Engineer: This site sets an exposed strand edge beside a helix carrying both charged and greasy side chains, so a binder has to satisfy backbone hydrogen bonds while fitting a mixed surface. The target is a DUF5615 domain-containing protein from Actinomycetota.

Its sequence is: MRLLLDEMLSRSIAEGLRRRGHDAIALTEDPSWVSLGDAEVLDLARTERRALVTNNVADFRALHLQATEPSAAGHFGIIFLSSRRRRRKSDTGPIIKALEEMLATHAQDDALANSEAWL

The starting nanobody is: QVQLQESGGGLVQPGGSLRLSCAASGLSVEGNTVSWYRQAPGKERELVATTRATPPRIQYADSVKGRFTISRDNAKNTVSLQMNSLKPEDTAVYYCNLEHRFTSYSVLYWGQGTQVTVSS

The two are predicted to dock like this:
């Protein structure tokens, strides 16, 4: 499974996962991805075959419902931070640990297709 | 790959009955929370019925209590929704949802839905 981190998350999470051998990138690491709206971010994740990691529950949950309607394009997974983790998002260690457990359990790119996950 | 497939939807007259089935593959329904949701056009997706395995517990939305029955068949790896005394307001796409809890995260899997239409 390959990850895309939303711009609100620290790039050090993606860097830490890459040091551990995982395919993860943050929106903030590619200049061509500056100023994308939420729908564009989810579409980017889909075309890149990446699960999206975000702390923006309300907006991306609405987009999840739209993307999973009949005949919609779908997505490769949306991974939400719980309210506890959202309050502590600058503490990257626990987030990296939870994502690594998820990546070890769900190896295939489509393992979480059209699914929600909660850290 | 975890997949959920709903079946048993269709067109039925008011007062009629339907039985929906959710077949899971890649993961057992045993030990997991399985729920039915529904979504009518232009409305938010709403919970209809839930069956929890640990501890065993069944819950229903007030609008369906006494008319709908959720059940498990662990041997067939399915969860079913028996819908009796159907009303036009029960018209919706019905979705199966399975929540699996891991040590530090949970995953919610969704089926693609089955249409239920209650009309004369």
């Amino acid at each position: 499974m390959r990850l895309l981190l939303d711009e609100m998350l620290s790039r050090s999470i993606a860097e830490g996962l890459r040091r551990r051998g995982h395919d993860a990138i943050a929106l903030t690491e590619d200049p061509s991805w500056v100023s994308l709206g939420d729908a564009e971010v989810l579409d980017l994740a889909r075309t890149e075959r990446r699960a999206l990691v975000t702390n923006n529950v309300a907006d991306f949950r609405a987009l999840h419902l739209q993307a999973t309607e009949p005949s919609a394009a779908g997505h490769f997974g949306i991974i939400f931070l719980s309210s506890r983790r959202r309050r502590r998002k600058s503490d990257t260690g626990p987030i990296i640990k939870a994502l690594e457990e998820m990546l070890a359990t769900h190896a295939q790119d489509d393992a979480l297709a059209n699914s929600e996950a909660w850290l | 790959q975890v997949q959920l497939q709903e079946s048993g939807g269709g067109l039925v007259q008011p007062g009629g009955s339907l039985r929906l089935s959710c077949a899971a593959s890649g993961l057992s329904v045993e030990g997991n929370t399985v729920s039915w949701y529904r979504q009518a056009p232009g409305k938010e997706r709403e919970l209809v019925a839930t069956t929890r395995a640990t501890p065993p517990r069944i819950q229903y939305a007030d609008s369906v209590k006494g008319r709908f029955t959720i059940s498990r068949d662990n041997a067939k790896n399915t969860v079913s929704l028996q819908m009796n005394s159907l009303k036009p307001e029960d018209t919706a796409v019905y979705y199966c949802n399975l929540e699996h809890r891991f040590t530090s995260y949970s995953v919610l899997y969704w089926g693609q839905g089955t249409q239920v239409t209650v009309s004369s």

How do they meet?

Analyst: Mostly through the binder's CDR3 loop. Its S106 and L108 pair backbones with target strand residues W118 and E116, while its residues 102 to 105 lie against the helix. All structures and effects here are computed predictions, untested by experiment.

Engineer: Binder Y105 packs against target E101, M102, H106 and L119 and hydrogen-bonds to H106, while binder Y109 only grazes the surface. Is Y105→I/Y109→D an upgrade over the start?

Analyst: No, it's a predicted downgrade. I105 touches target M102 and A117, and D109 hydrogen-bonds to target S115, but the binder shifts and loses backbone bonds to target E101. Either mutation could be responsible.

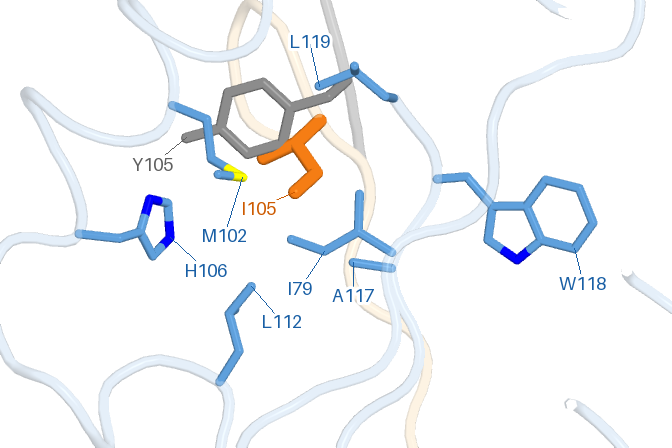
Y105→I near target M102, A117 and L119, with the old side chain gray, the new one orange and target residues blue. Dashes in these pictures mark polar contacts in a single prediction; the description keeps to bonds found in a majority of the models.

Engineer: Binder F102 rests on target T105 and H106, and V107 on target L112. Does F102→G/V107→I strengthen or weaken the complex?

Analyst: It weakens it in the model. I107 adds target H106, but G102 makes no lasting contact, and backbone bonds to target E101 disappear. Swapping a ring for flexible glycine may loosen the loop.

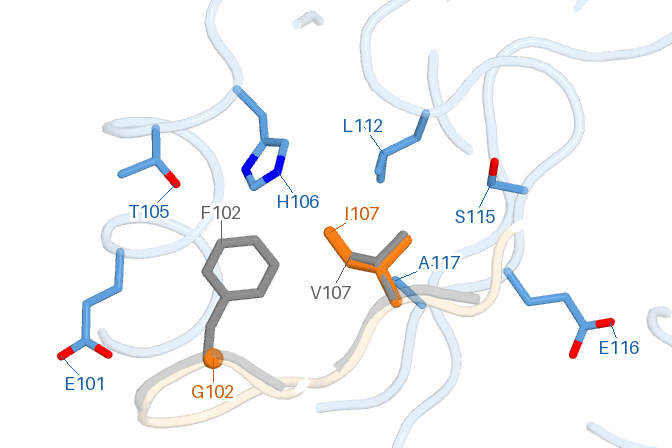
F102→G/V107→I with target T105, H106 and L112.

Engineer: Binder T103 makes a backbone hydrogen bond to target E101. Would T103→I/Y105→R, also replacing the tyrosine on target M102 and L119, leave binding unaffected?

Analyst: No, predicted binding drops sharply, and no reliable pose emerges. Burying arginine's charge among greasy residues is a possible cause.

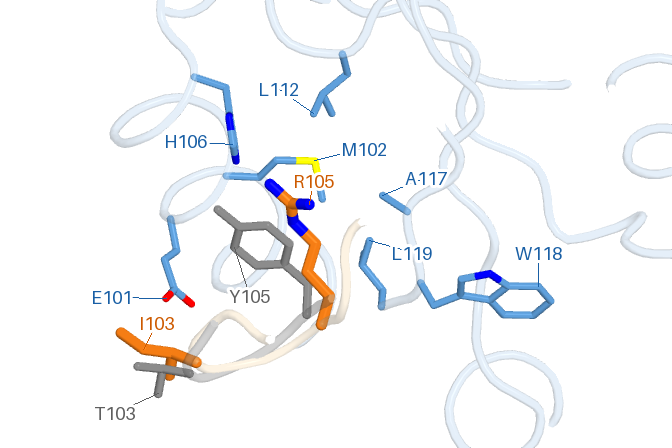
T103→I/Y105→R overlaid on the starting pose, near target E101, M102 and L119.

Engineer: F102→L/Y105→R replaces both rings touching target H106. Should it bind worse than the start?

Analyst: Yes, far worse by prediction, with no trustworthy placement. Arginine is the shared suspect, though neither variant isolates it.

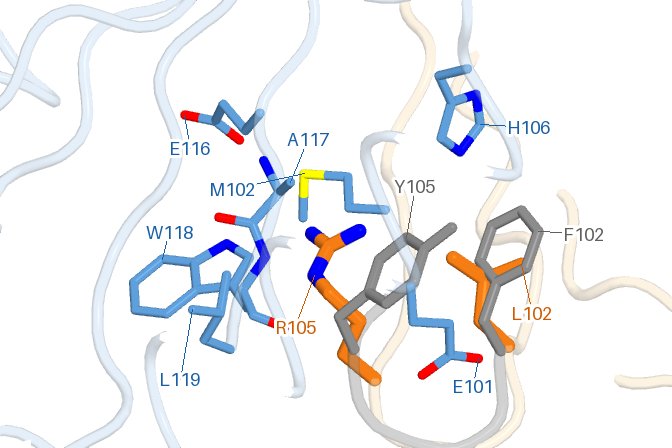
F102→L/Y105→R overlaid on the starting pose, near target M102, H106 and L119.

Engineer: What's the outcome of Y105→A/Y109→F, changing the tyrosine on target M102 and the one skimming target L112?

Analyst: A large predicted reduction, with no dependable pose. Alanine probably leaves the space between helix and strand underfilled, although Y109 also loses its hydroxyl.

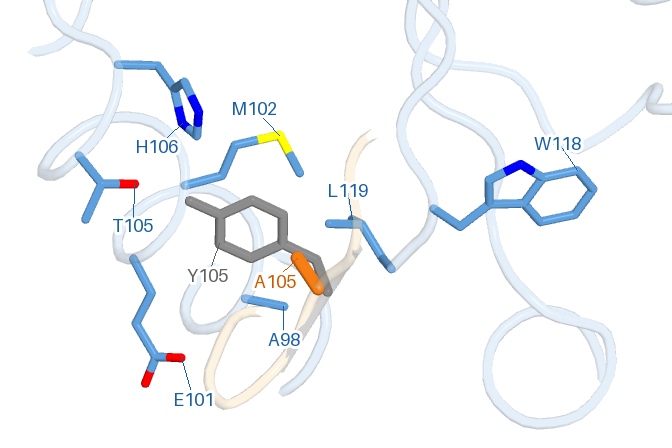
Y105→A with target E101, M102 and L119.

Engineer: Binder S104 touches target A98 and hydrogen-bonds to target E101, which Y105 also contacts. Does S104→I/Y105→L do anything to binding?

Analyst: Yes, it weakens modelled binding. Both new side chains reach target M102 and L119, but binder T103 loses its bond to E101. The new packing may not repay the lost hydrogen bonds.

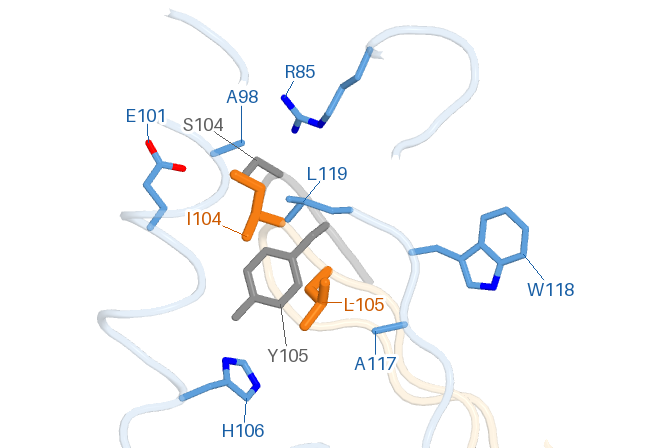
S104→I/Y105→L with target A98, E101 and L119.

Engineer: Binder Y109 lightly brushes target H106, A111, L112 and S115. Is Y109→P an upgrade?

Analyst: No, it's a steep predicted downgrade, leaving the pose uncertain. Proline restricts the backbone and may distort the neighboring strand pairing.

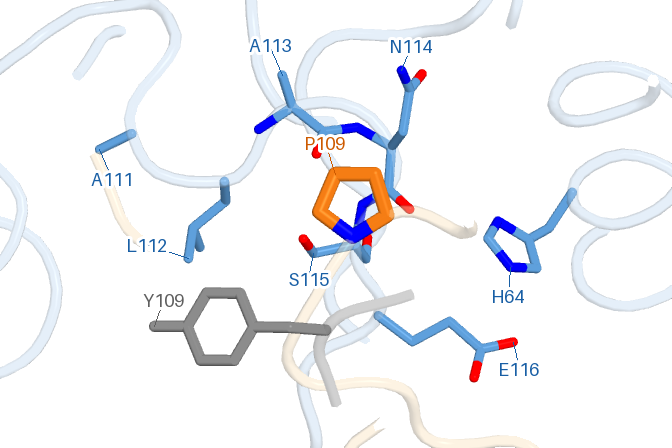
Y109→P overlaid on the starting pose, near target L112, S115 and E116.

Engineer: Binder F102 lies on target T105 and H106, and S106 meets target W118 only through backbone. Does F102→Y/S106→R strengthen or weaken the complex?

Analyst: It's predicted to strengthen it, making this the current lead. Y102 keeps the ring's contacts, while R106 retains the backbone bond and also lies against W118. Arginine on tryptophan suggests a cation–π interaction, though this pair can't assign credit.

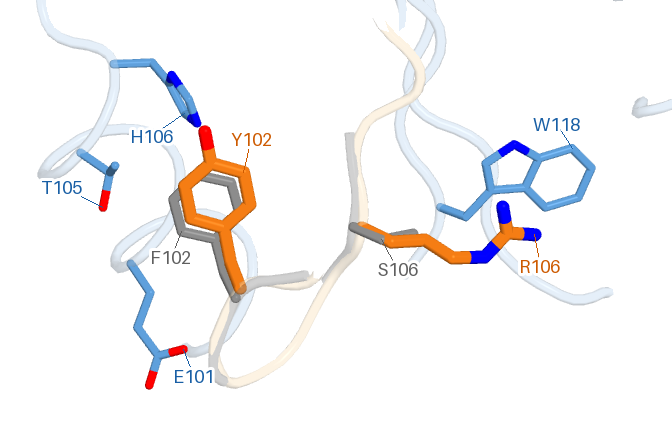
F102→Y/S106→R with target T105, H106 and W118.

Engineer: In that lead, Y102 contacts target T105 and H106, and Y109 contacts target L112. Would Y102→S/Y109→P leave binding unaffected?

Analyst: No, expected binding falls a long way, without a credible pose. Proline may again disturb the backbone, and losing the ring at 102 could add to that.

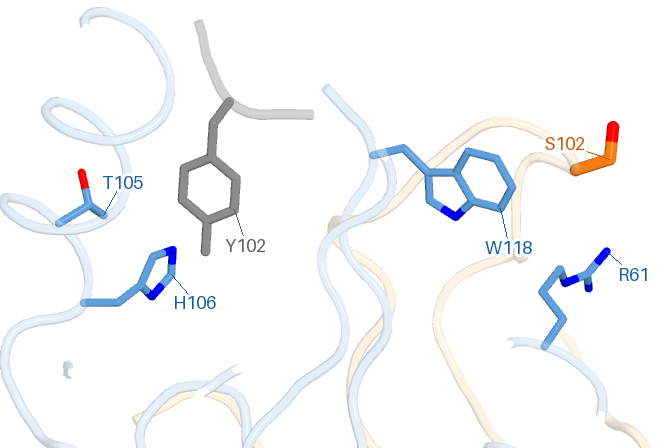
Y102→S overlaid on the lead's pose, near target T105 and H106.

Engineer: Binder Y105 still touches target E101, M102, H106 and L119. Should Y105→I alone bind worse than the current lead?

Analyst: No, it's expected to bind better, and it carries forward. I105 gives up target H106, keeps the others and adds target A98, so a branched hydrophobe seems to fit well. Its earlier setback may reflect Y109→D or the different residues at 102 and 106.

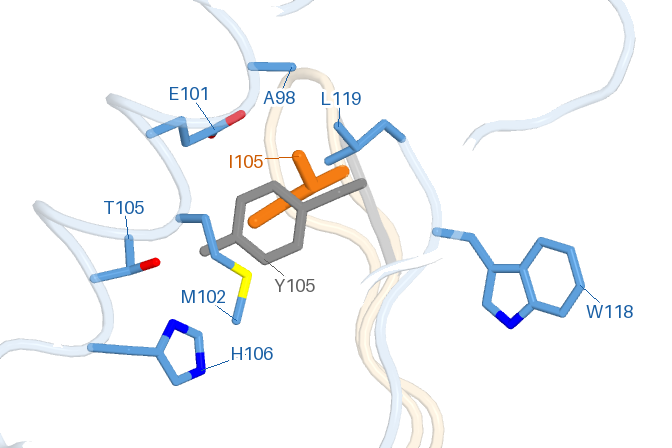
Y105→I with target A98, M102, H106 and L119.

Engineer: Binder R106 both pairs with and leans on target W118. What's the outcome of reverting it, R106→S?

Analyst: A reduction in predicted binding. The backbone bond survives but the packing goes, which supports a contribution from the arginine side chain itself.

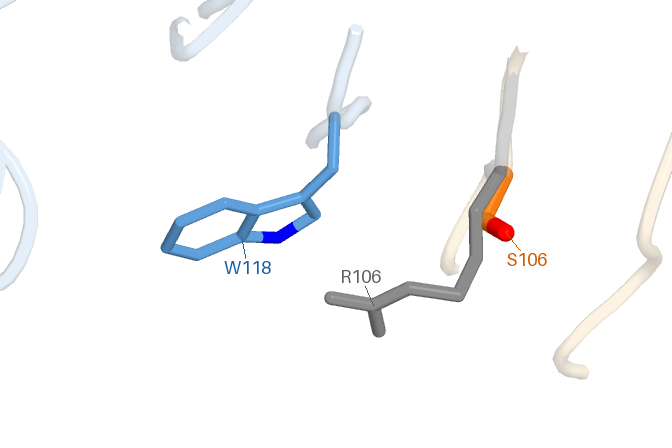
R106→S beside target W118.

Engineer: Does R106→D, at that same tryptophan contact, do anything to binding?

Analyst: Yes, it weakens computed binding. Like serine, aspartate keeps only the backbone bond, so lost packing could explain both without invoking charge repulsion.

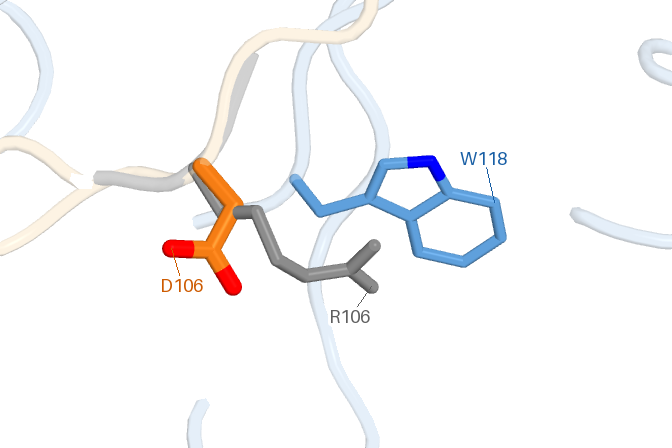
R106→D beside target W118.

Engineer: Binder L108 pairs backbones with target E116 and packs against it. Is L108→F an upgrade?

Analyst: No, it's a sideways move in the predictions, so leucine stays. F108 keeps the backbone bond and moves its packing to target W118, apparently an even trade.

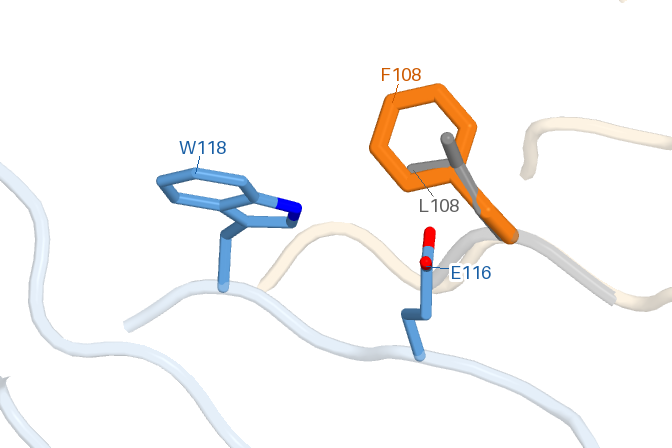
L108→F with target E116 and W118.

Engineer: Binder S104 hydrogen-bonds to target E101, and L108 still sits on target E116. Does S104→L/L108→S strengthen or weaken the complex?

Analyst: It strengthens the modelled complex and becomes the current lead. L104 packs against target K97, A98 and E101 while keeping its backbone bond, and binder I105 gains a backbone bond to E101. S108 preserves the strand pairing. Better coverage of the helix is a plausible reason, but neither mutation is isolated.

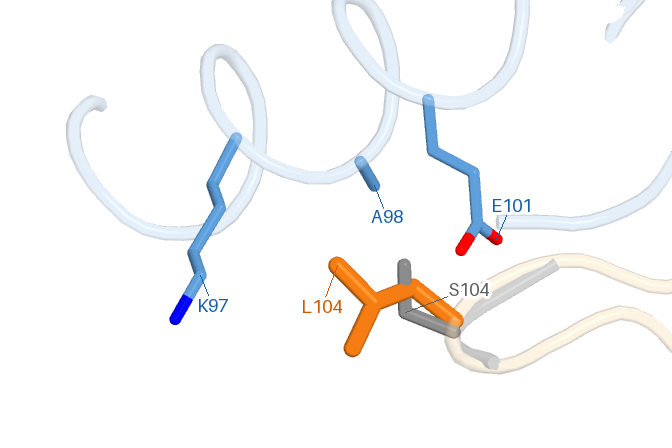
S104→L with target K97, A98 and E101.

Engineer: Binder L104 and I105 now cover that helix, with I105 also reaching target L119. Would L104→E/I105→H leave binding unaffected?

Analyst: No, predicted binding drops, even though E104 forms salt bridges with target R85 and K97, and H105 hydrogen-bonds to target E101. Stripping water from these polar groups may cost more than their new bonds return.

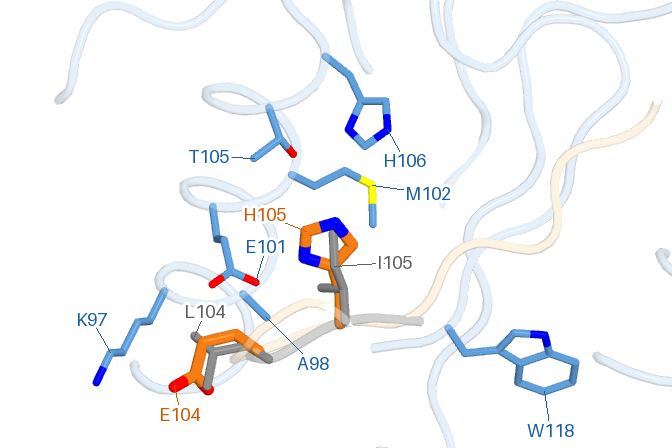
L104→E/I105→H with target K97, E101 and M102.

Engineer: Binder V107 now rests on target A117. Should V107→Y bind worse than the current lead?

Analyst: Yes, much worse in the model. Y107 adds target M102 and H106, but binder Y102 loses its packing and T103 its bond to target E101. The larger ring seems to crowd the loop off the helix.

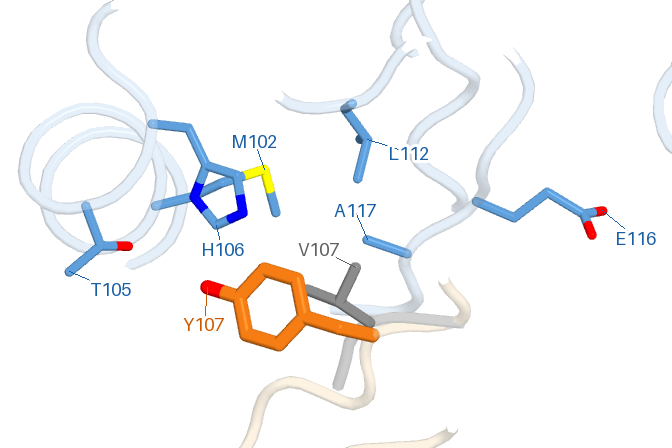
V107→Y with target M102, H106 and A117.

Engineer: Binder I105 contacts target A98, M102 and L119 and has a backbone bond to target E101. What's the outcome of I105→P?

Analyst: A severe predicted reduction, with no settled pose. Proline lacks the amide hydrogen that this bond probably needs, and may also bend the loop.

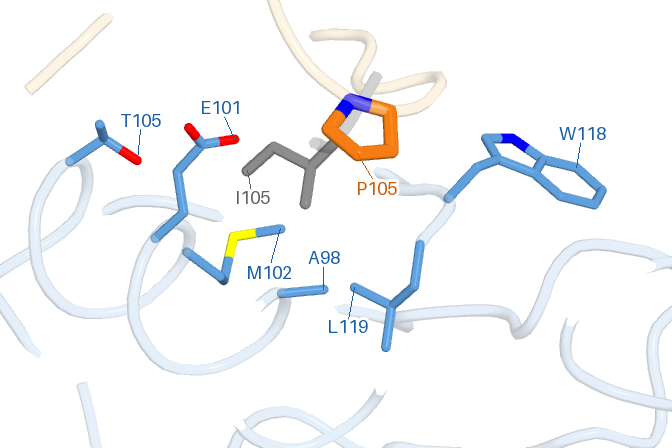
I105→P overlaid on the lead's pose, near target E101, M102 and L119.

Engineer: Back at the valine on target A117, does V107→R do anything to binding?

Analyst: Yes, it greatly weakens predicted binding. There's no reliable structure to inspect, but a long, charged side chain likely suits this tight, greasy spot poorly.

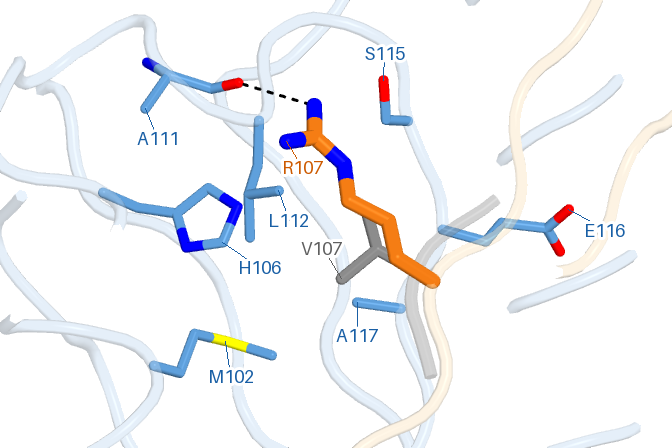
V107→R with target M102, L112 and A117.

Engineer: Binder Y102 lies on target T105 and H106, and I105 against target M102 and L119. Is Y102→R/I105→N an upgrade?

Analyst: No, it's a major predicted downgrade, and the placement is unresolved. Both mutations put strongly polar groups at packing positions, so either may contribute.

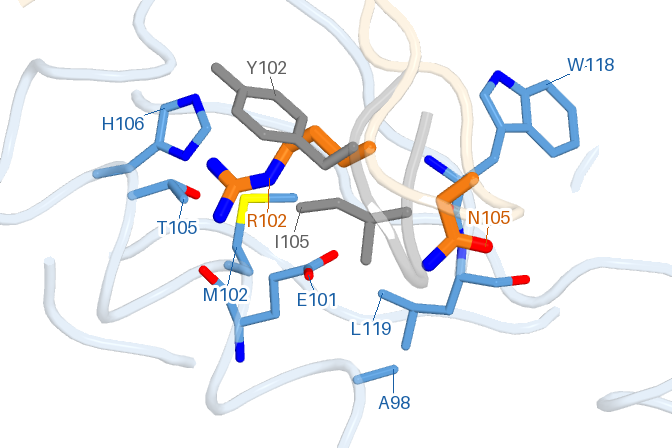
Y102→R/I105→N overlaid on the lead's pose, near target M102, T105 and H106.

Engineer: Which design comes out best overall?

Analyst: The one carrying F102→Y/S104→L/Y105→I/S106→R/L108→S. It's predicted to bind far better than the start, with a confidently modelled interface.

Its sequence is: QVQLQESGGGLVQPGGSLRLSCAASGLSVEGNTVSWYRQAPGKERELVATTRATPPRIQYADSVKGRFTISRDNAKNTVSLQMNSLKPEDTAVYYCNLEHRYTLIRVSYWGQGTQVTVSS

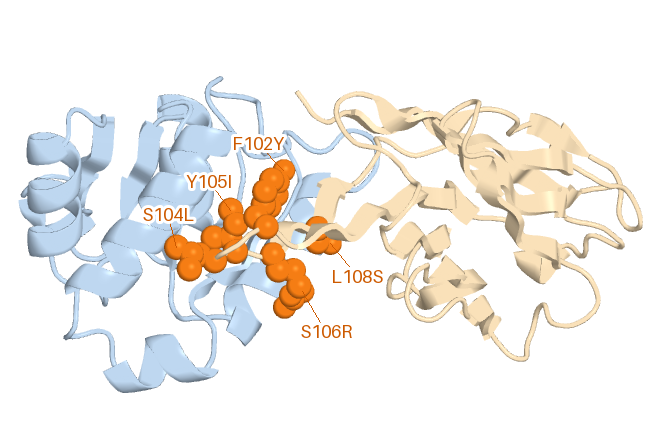
The whole final complex, with the target pale blue, the binder pale orange and side chains that differ from the start as orange spheres.

Engineer: So what does this target want from a binder?

Analyst: The predictions favor a CDR3 whose backbone pairs with target W118 and E116 through positions 106 and 108, and bonds to target E101 through 103 to 105. The binder's framework adds support, with R45 on target L65 and T68, and W110 on target H64.

The clearest side-chain preferences are isoleucine at binder 105 against target M102 and L119, arginine at 106 on target W118, and a compact valine at 107 on target A117. An aromatic ring at binder 102 and leucine at 104 also look favorable, though that evidence comes from paired mutations. Position 108 appears tolerant as long as its backbone stays paired.

The predictions disfavor proline at binder 105 or 109, bulky replacements at 107, and short polar residues at 106. Variants with tiny, strongly polar or charged residues at 105 also fare poorly, always alongside another mutation. Above all, avoid gaining side-chain contacts at the expense of the loop's backbone hydrogen bonds.